Reading an antibody interface with a Fusarium lectin-domain protein

How does an antibody grip a surface that carries both charges at once? The site on this H-type lectin domain-containing protein from Fusarium sets strands bearing arginine, lysine and tyrosine beside loops rich in aspartate, proline and glycine. Burying those charges and backbone groups strips away their water, a cost that a binder has to repay.

The target: MEVNAKTYSQGHFEGTVWDTKHGSIGEVEAGKGVITRYADGRPTRFTFKTKFDRPPRLQITPLFIDPKSASKQFWIYHLAPSGDQAVDESGFYLKCYGETGLSIQSEYFATAIYTVGDD

The starting antibody Fv: VH: QVQLQESGPGLVKPSETLSLTCTVSGFSISSYFLHWVRQAPGKGLEWLGVIDIRGDTFYNTPFTSRLTISVDTSKNQFSLKLSSVTAADTAVYYCARNDKGGFDHWGQGTLVTVSS VL: EIVLTQSPDFQSVTPKEKVTITCRASQSVGSRLHWYQQKPDQSPKLLIKHASTLESGIPSRFSGSGSGTDFTLTINSLEAEDAATYYCQQNYDYFYTFGQGTKLEIK

The predicted pose of the binder on its target:
Amino acid sequence: MEVNAKTYSQGHFEGTVWDTKHGSIGEVEAGKGVITRYADGRPTRFTFKTKFDRPPRLQITPLFIDPKSASKQFWIYHLAPSGDQAVDESGFYLKCYGETGLSIQSEYFATAIYTVGDD
Amino acid sequence: QVQLQESGPGLVKPSETLSLTCTVSGFSISSYFLHWVRQAPGKGLEWLGVIDIRGDTFYNTPFTSRLTISVDTSKNQFSLKLSSVTAADTAVYYCARNDKGGFDHWGQGTLVTVSS
Amino acid sequence: EIVLTQSPDFQSVTPKEKVTITCRASQSVGSRLHWYQQKPDQSPKLLIKHASTLESGIPSRFSGSGSGTDFTLTINSLEAEDAATYYCQQNYDYFYTFGQGTKLEIK
């Protein structure tokens, strides 16, 4: 399987997943965002630039960008306002627990595979 | 059977605190998002607030200073307190459960009248 | 705050006809838009969740469509018991909002 770039720029990537037997079988997006610890506890919404045909698999990496932030404890968790579908075709929700006002840079990698004949 | 039932005083004096309890059966309150919604006579539905499965509360903006939602897991109950009420707070108050995106079960509603 | 605007506010409809009610969001809510029916002196009843998913036990004459900002509730072949007020509701963020309601009456 190969990933063919559709868009590439600093800190963002959109592409297709390709298979020699089936051609284009999926989509990928890599991007960045800021996770905020809101005082009222609401989650942060991230919006994909790619319109996926189904909720993608999602990997998220918090980034250390400030030594003072790196010393603070936090948790991130997928929790949508509805309590379900924290990851959907257009984006995802992340809720940050920890000190109010924390802003955490993050990177994400979203992958959707929808092959002919199975998924 | 999933059921929700509101209870509390039907009459509250201005400036006092409106206090309601929702008693639930057929599910654990710690497993679902739980909401309060109200409807003034002849008016539409107004969402008041929610408590999520992790115990965080979120209140509609006009109510952030007056509204408290809390749970008592030992009694399978959650409650609403709305302080400093006025006649504008006269409404039918509903408790509701959110399951898989929608308010799938509602209490029958209780009318609370704010009057001297 | 995400404002939901329904149209029309009121509609008088002949039985067996098709009824269309719209809901427009002030910003995109994706598919996180739900529809409720409320008859006089009753609690609201969930009809459709996630824009288009029919709730269990709801007659198939009800359907929903749309995504983003524009949503439609359709009642195909209206029945007398469908006279009610209909509300859309979004939960895209934690500040849930309802539309102002659409009242349907039978001619």

Residues are numbered sequentially along each chain, not by an antibody convention. Every structure and every change in binding here is a computer prediction, with nothing measured at the bench. Each mutant is made from and compared with the baseline, the best design so far.

Q: Light-chain D93, in CDR-L3, only grazes target P81. In what direction, if any, would D93Y move predicted binding?

A: It stays about where it is, and the baseline stands. The tyrosine merely brushes target R45 and Y93, so one marginal contact seems to replace another.

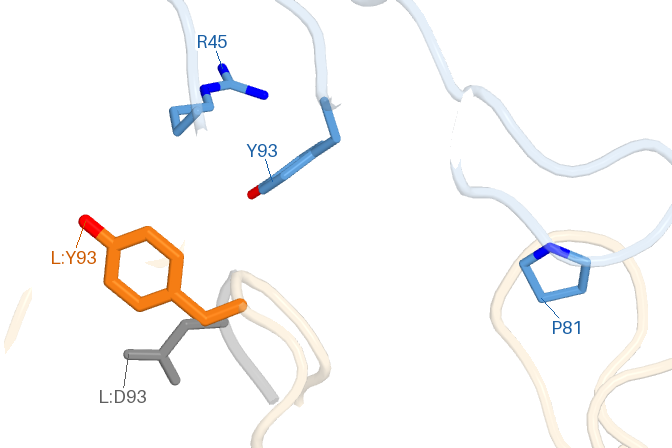
Light-chain D93Y near target R45, P81 and Y93, with the old side chain gray, the new one orange and target residues blue. The close-ups each come from a single predicted structure, whose polar contacts are dashed; the discussion ignores those that don't recur across predictions.

Q: Light-chain Y92 lies against target R45 and hydrogen-bonds to it, while its backbone bonds to target Y93. How does Y92F fare against the baseline?

A: It fares better in the prediction and becomes the baseline. Phenylalanine keeps the packing and the backbone bond but gives up the bond to R45. The hydroxyl appears dispensable, though the contacts do not explain why removing it helps.

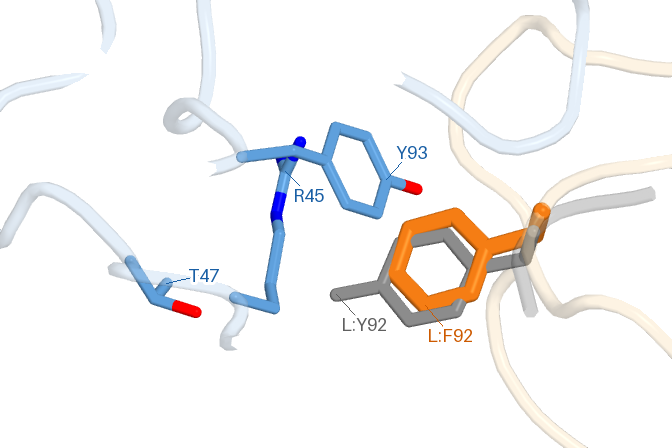
Light-chain Y92F beside target R45, T47 and Y93.

Q: Light-chain R32, in CDR-L1, forms a salt bridge with target D88, hydrogen-bonds to target S82 and the Q85 backbone, and rests on target Y93, close to the like charge of target R45. What would you expect R32K to do to binding?

A: Probably weaken it, according to the model, so arginine stays. No reliable pose emerges. Lysine keeps the charge, but presumably cannot match the spread of hydrogen bonds from arginine's broad, flat tip.

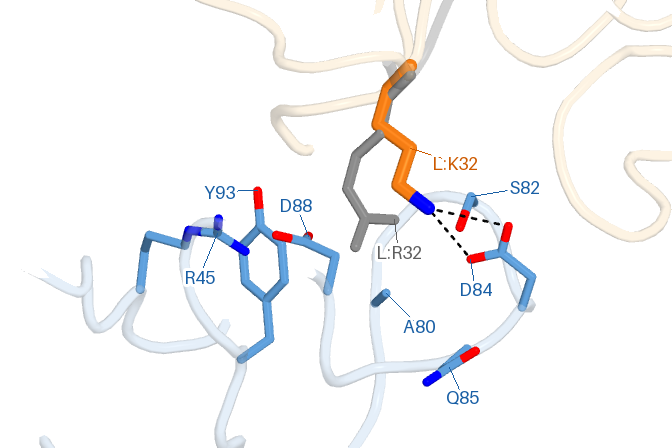
Light-chain R32K among target R45, S82, Q85, D88 and Y93.

Q: In this baseline, light-chain Y94 makes only glancing contact with target P81. Is predicted binding increased, decreased or unchanged by Y94F?

A: Essentially unchanged, and the swap is not kept. Phenylalanine settles against target P43, A80 and P81, and heavy-chain R54 gains a hydrogen bond to target Y97. Either ring seems acceptable here, and added contacts need not mean a better design.

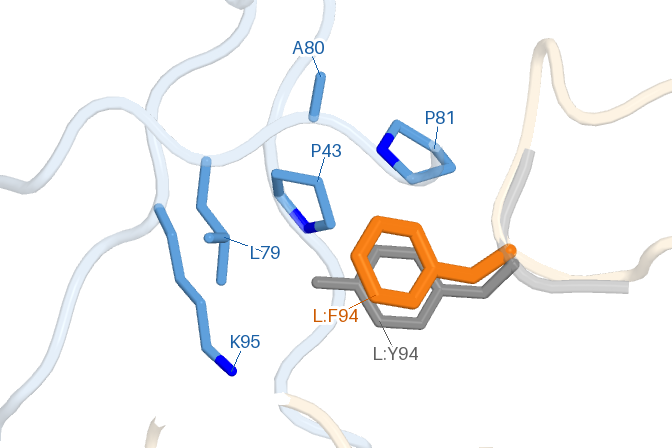
Light-chain Y94F with target P43, A80 and P81.

Q: Heavy-chain N98, in CDR-H3, hydrogen-bonds to the backbone of target S82. Light-chain Y96 leans on target P81 and bonds to its backbone. Is the mutant with both N98S and Y96K a better binder than the baseline?

A: Yes, it is predicted to be, and both swaps carry forward. The serine keeps the bond and also nestles against target S82, while the lysine scarcely reaches P81 and S82. Heavy-chain D52 gains a hydrogen bond to target Y97 and heavy-chain D56 a salt bridge to target R37, although light-chain R32 loses its bond to S82. The interface may be settling differently, but neither swap can be credited alone.

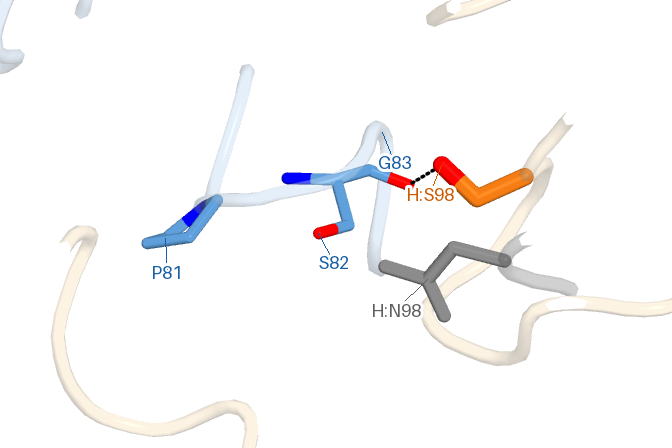
Heavy-chain N98S beside target P81, S82 and G83.

Q: Heavy-chain G101, also in CDR-H3, hydrogen-bonds to target S82, backbone to backbone. True or false: G101E changes predicted binding very little.

A: False; predicted binding deteriorates sharply, and glycine stays. The model cannot place this mutant with confidence. There may be no room for a side chain, and glutamate would also bring negative charge near target D84.

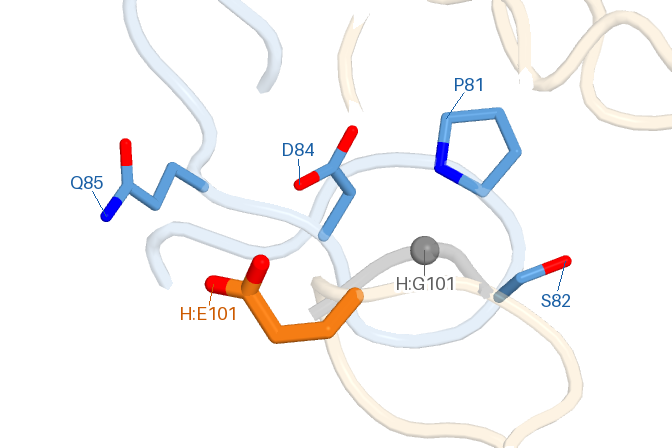
Heavy-chain G101E laid onto the baseline's pose, with target P81, S82, D84 and Q85.

Q: Light-chain F95, in CDR-L3, has no lasting contact with the target. Which way, if at all, would F95P move predicted binding?

A: Upward, by a large margin, making this the baseline. Proline has no lasting contact either, but light-chain Y94 now bonds to the backbone of target S82, heavy-chain T57 pairs backbones with target G41, and heavy-chain D56 meets target D40. The salt bridge from heavy-chain D52 to target K95 is lost, as is the bond from heavy-chain G101 to target S82. Proline restricts the backbone and is common here in kappa light chains, so it probably acts by shaping the loop.

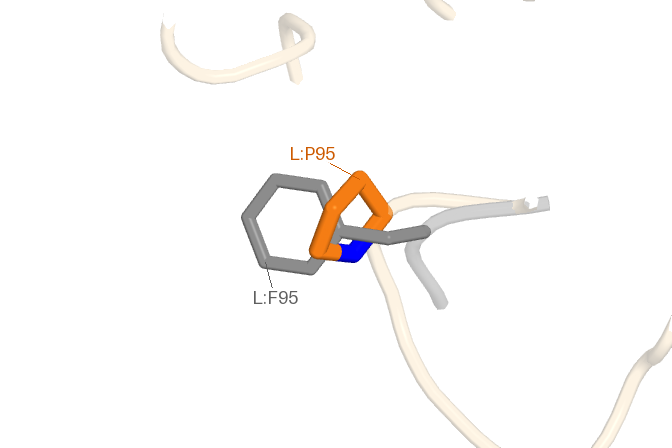
Light-chain F95P, with no target residue close enough to draw.

Q: Light-chain F92 rests against target R45, with its backbone bonded to target Y93. How does F92M fare?

A: About equally in the prediction, so phenylalanine remains. Methionine loses the packing on R45 but keeps the backbone bond, suggesting that the ring itself is not essential.

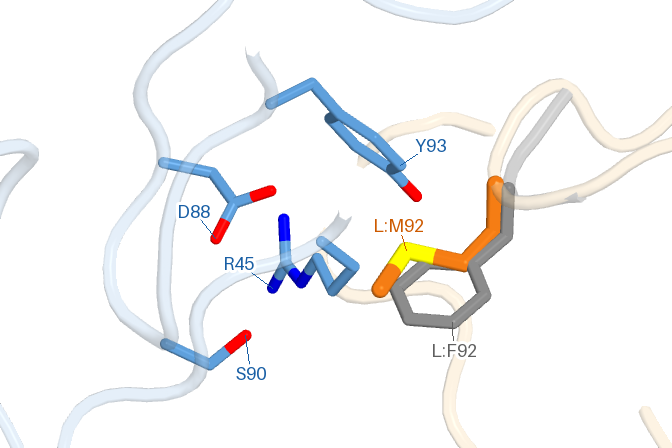
Light-chain F92M near target R45, D88, S90 and Y93.

Q: Heavy-chain F58, in CDR-H2, lies against target D40 and R42. Light-chain Y94 now sits on target P43 and P81 and bonds to the S82 backbone. What would you expect from F58K together with Y94L?

A: Much weaker predicted binding, and neither swap is kept. There is no trustworthy pose to read. Lysine might be repelled by target R42, and leucine may cover the prolines less well than a ring, but their effects cannot be separated.

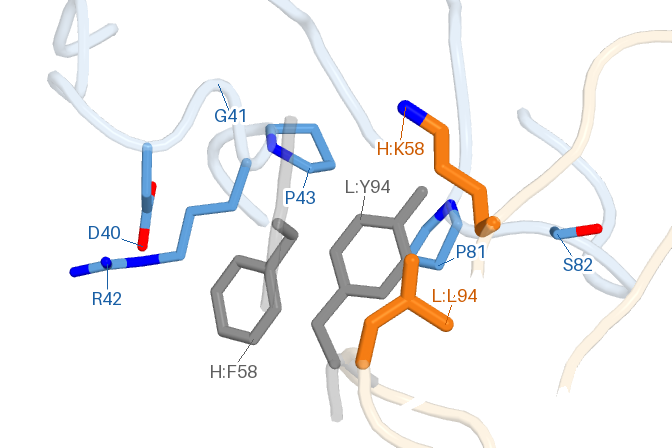
Light-chain Y94L and heavy-chain F58K with target D40, R42, P43, P81 and S82.

Q: Heavy-chain F58 touches target D40 and R42, and in the present baseline light-chain D93 forms a salt bridge with that same arginine. Does combining F58L with D93Y leave predicted binding increased, decreased or unchanged?

A: Greatly decreased, so the baseline holds. Leucine still contacts target D40, G41 and R42, while the tyrosine lies on R42 and bonds to the P43 backbone. Heavy-chain I53 loses its packing on target Y77, and heavy-chain D56 on target D40 and G41. D93Y was harmless when there was no salt bridge to lose, so the missing charge is a plausible cause, though F58L may contribute.

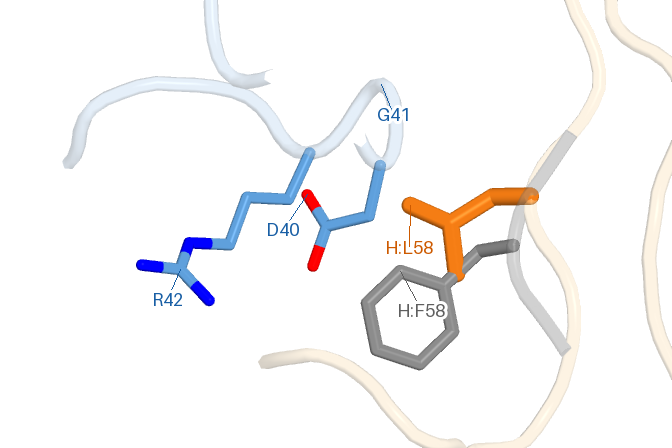
Heavy-chain F58L beside target D40, G41 and R42.

Q: Take light-chain D93 alone, paired as before with target R42. Is D93T a better binder than the baseline?

A: No, it is predicted to be far poorer, and aspartate stays. Threonine only skims target P81, the pose shifts, and heavy-chain I53 and D56 lose the same packing as in the previous mutant. This lone swap suggests that the salt bridge, once formed, helps hold the whole antibody in position.

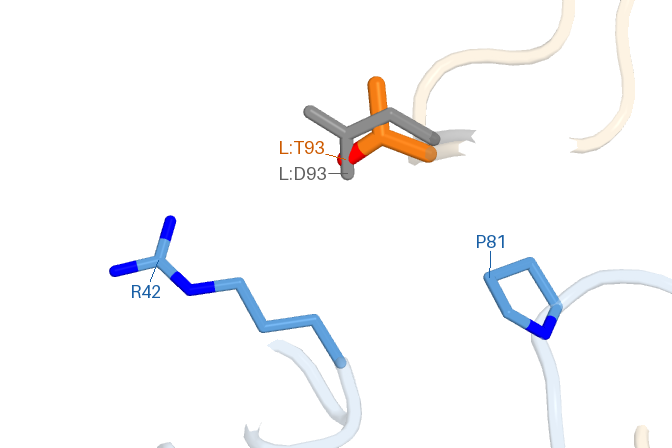
Light-chain D93T with target R42 and P81.

Q: Light-chain H50, in CDR-L2, presses against target D84 and hydrogen-bonds to it. True or false: H50G makes little difference to predicted binding.

A: False; predicted binding deteriorates, and histidine is retained. Glycine makes no steady contact, and packing is lost between light-chain R32 and target D88, and between heavy-chain I53 and target Y77. The histidine likely helps secure this acidic loop.

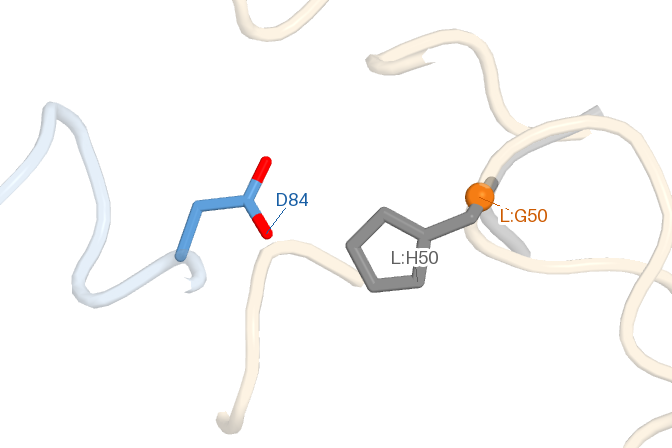
Light-chain H50G next to target D84.

Q: Light-chain F92 contacts target R45 and Y93, while light-chain Y94 contacts target P43, P81 and S82. In what direction, if any, would F92M plus Y94R move predicted binding?

A: Steeply downward, with no dependable pose, and the baseline stands. Since F92M alone is tolerated, suspicion falls on Y94R, or on the combination. Arginine may fit the prolines poorly while adding positive charge near target R42.

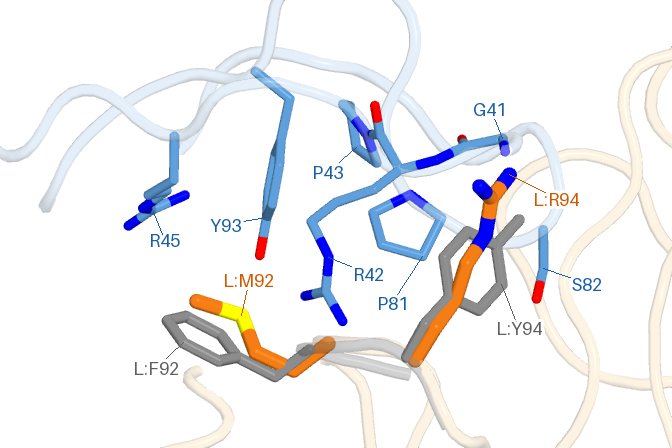
Light-chain Y94R and F92M laid onto the baseline's pose, with target R42, P43, R45, P81 and Y93.

Q: Heavy-chain D56, in CDR-H2, forms salt bridges with target R37 and K95 and sits against target D40, G41 and Y97. How does D56N fare?

A: Far worse in the prediction, and it is set aside. Its pose is too uncertain to interpret. Asparagine is nearly the same size as aspartate but neutral, which points to charge as what this position needs.

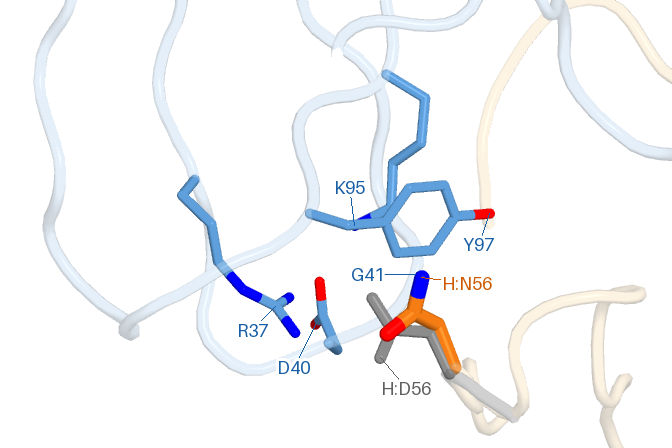
Heavy-chain D56N laid onto the baseline's pose, with target R37, D40, G41, K95 and Y97.

The best design of the series carries heavy-chain N98S and light-chain Y92F, F95P and Y96K. It ranks far above the start in predicted binding, and its interface is modelled with confidence.

Its sequence: VH: QVQLQESGPGLVKPSETLSLTCTVSGFSISSYFLHWVRQAPGKGLEWLGVIDIRGDTFYNTPFTSRLTISVDTSKNQFSLKLSSVTAADTAVYYCARSDKGGFDHWGQGTLVTVSS VL: EIVLTQSPDFQSVTPKEKVTITCRASQSVGSRLHWYQQKPDQSPKLLIKHASTLESGIPSRFSGSGSGTDFTLTINSLEAEDAATYYCQQNFDYPKTFGQGTKLEIK

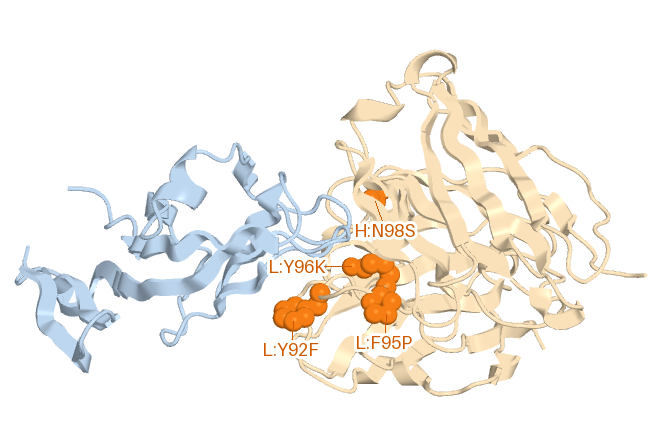
The whole final complex, with the target pale blue, the binder pale orange and side chains that differ from the start as orange spheres.

So what does this target want? The predictions favor matching its charges patch by patch: aspartate at heavy-chain 56 for target R37 and K95, aspartate at light-chain 93 for target R42, arginine at light-chain 32 for target D84 and D88, and histidine at light-chain 50 as a further partner for D84.

They also favor proline at light-chain 95, probably for loop shape, nonpolar phenylalanine or methionine at light-chain 92, and heavy-chain S98 with light-chain K96 as a pair. Rings appear to suit light-chain 94, against the target's prolines, and heavy-chain 58, against target D40 and R42, though those rings are removed only in combined swaps. The predictions argue against neutralizing either paired aspartate, substituting lysine for light-chain R32, stripping the side chain from light-chain H50, or putting glutamate in place of heavy-chain G101.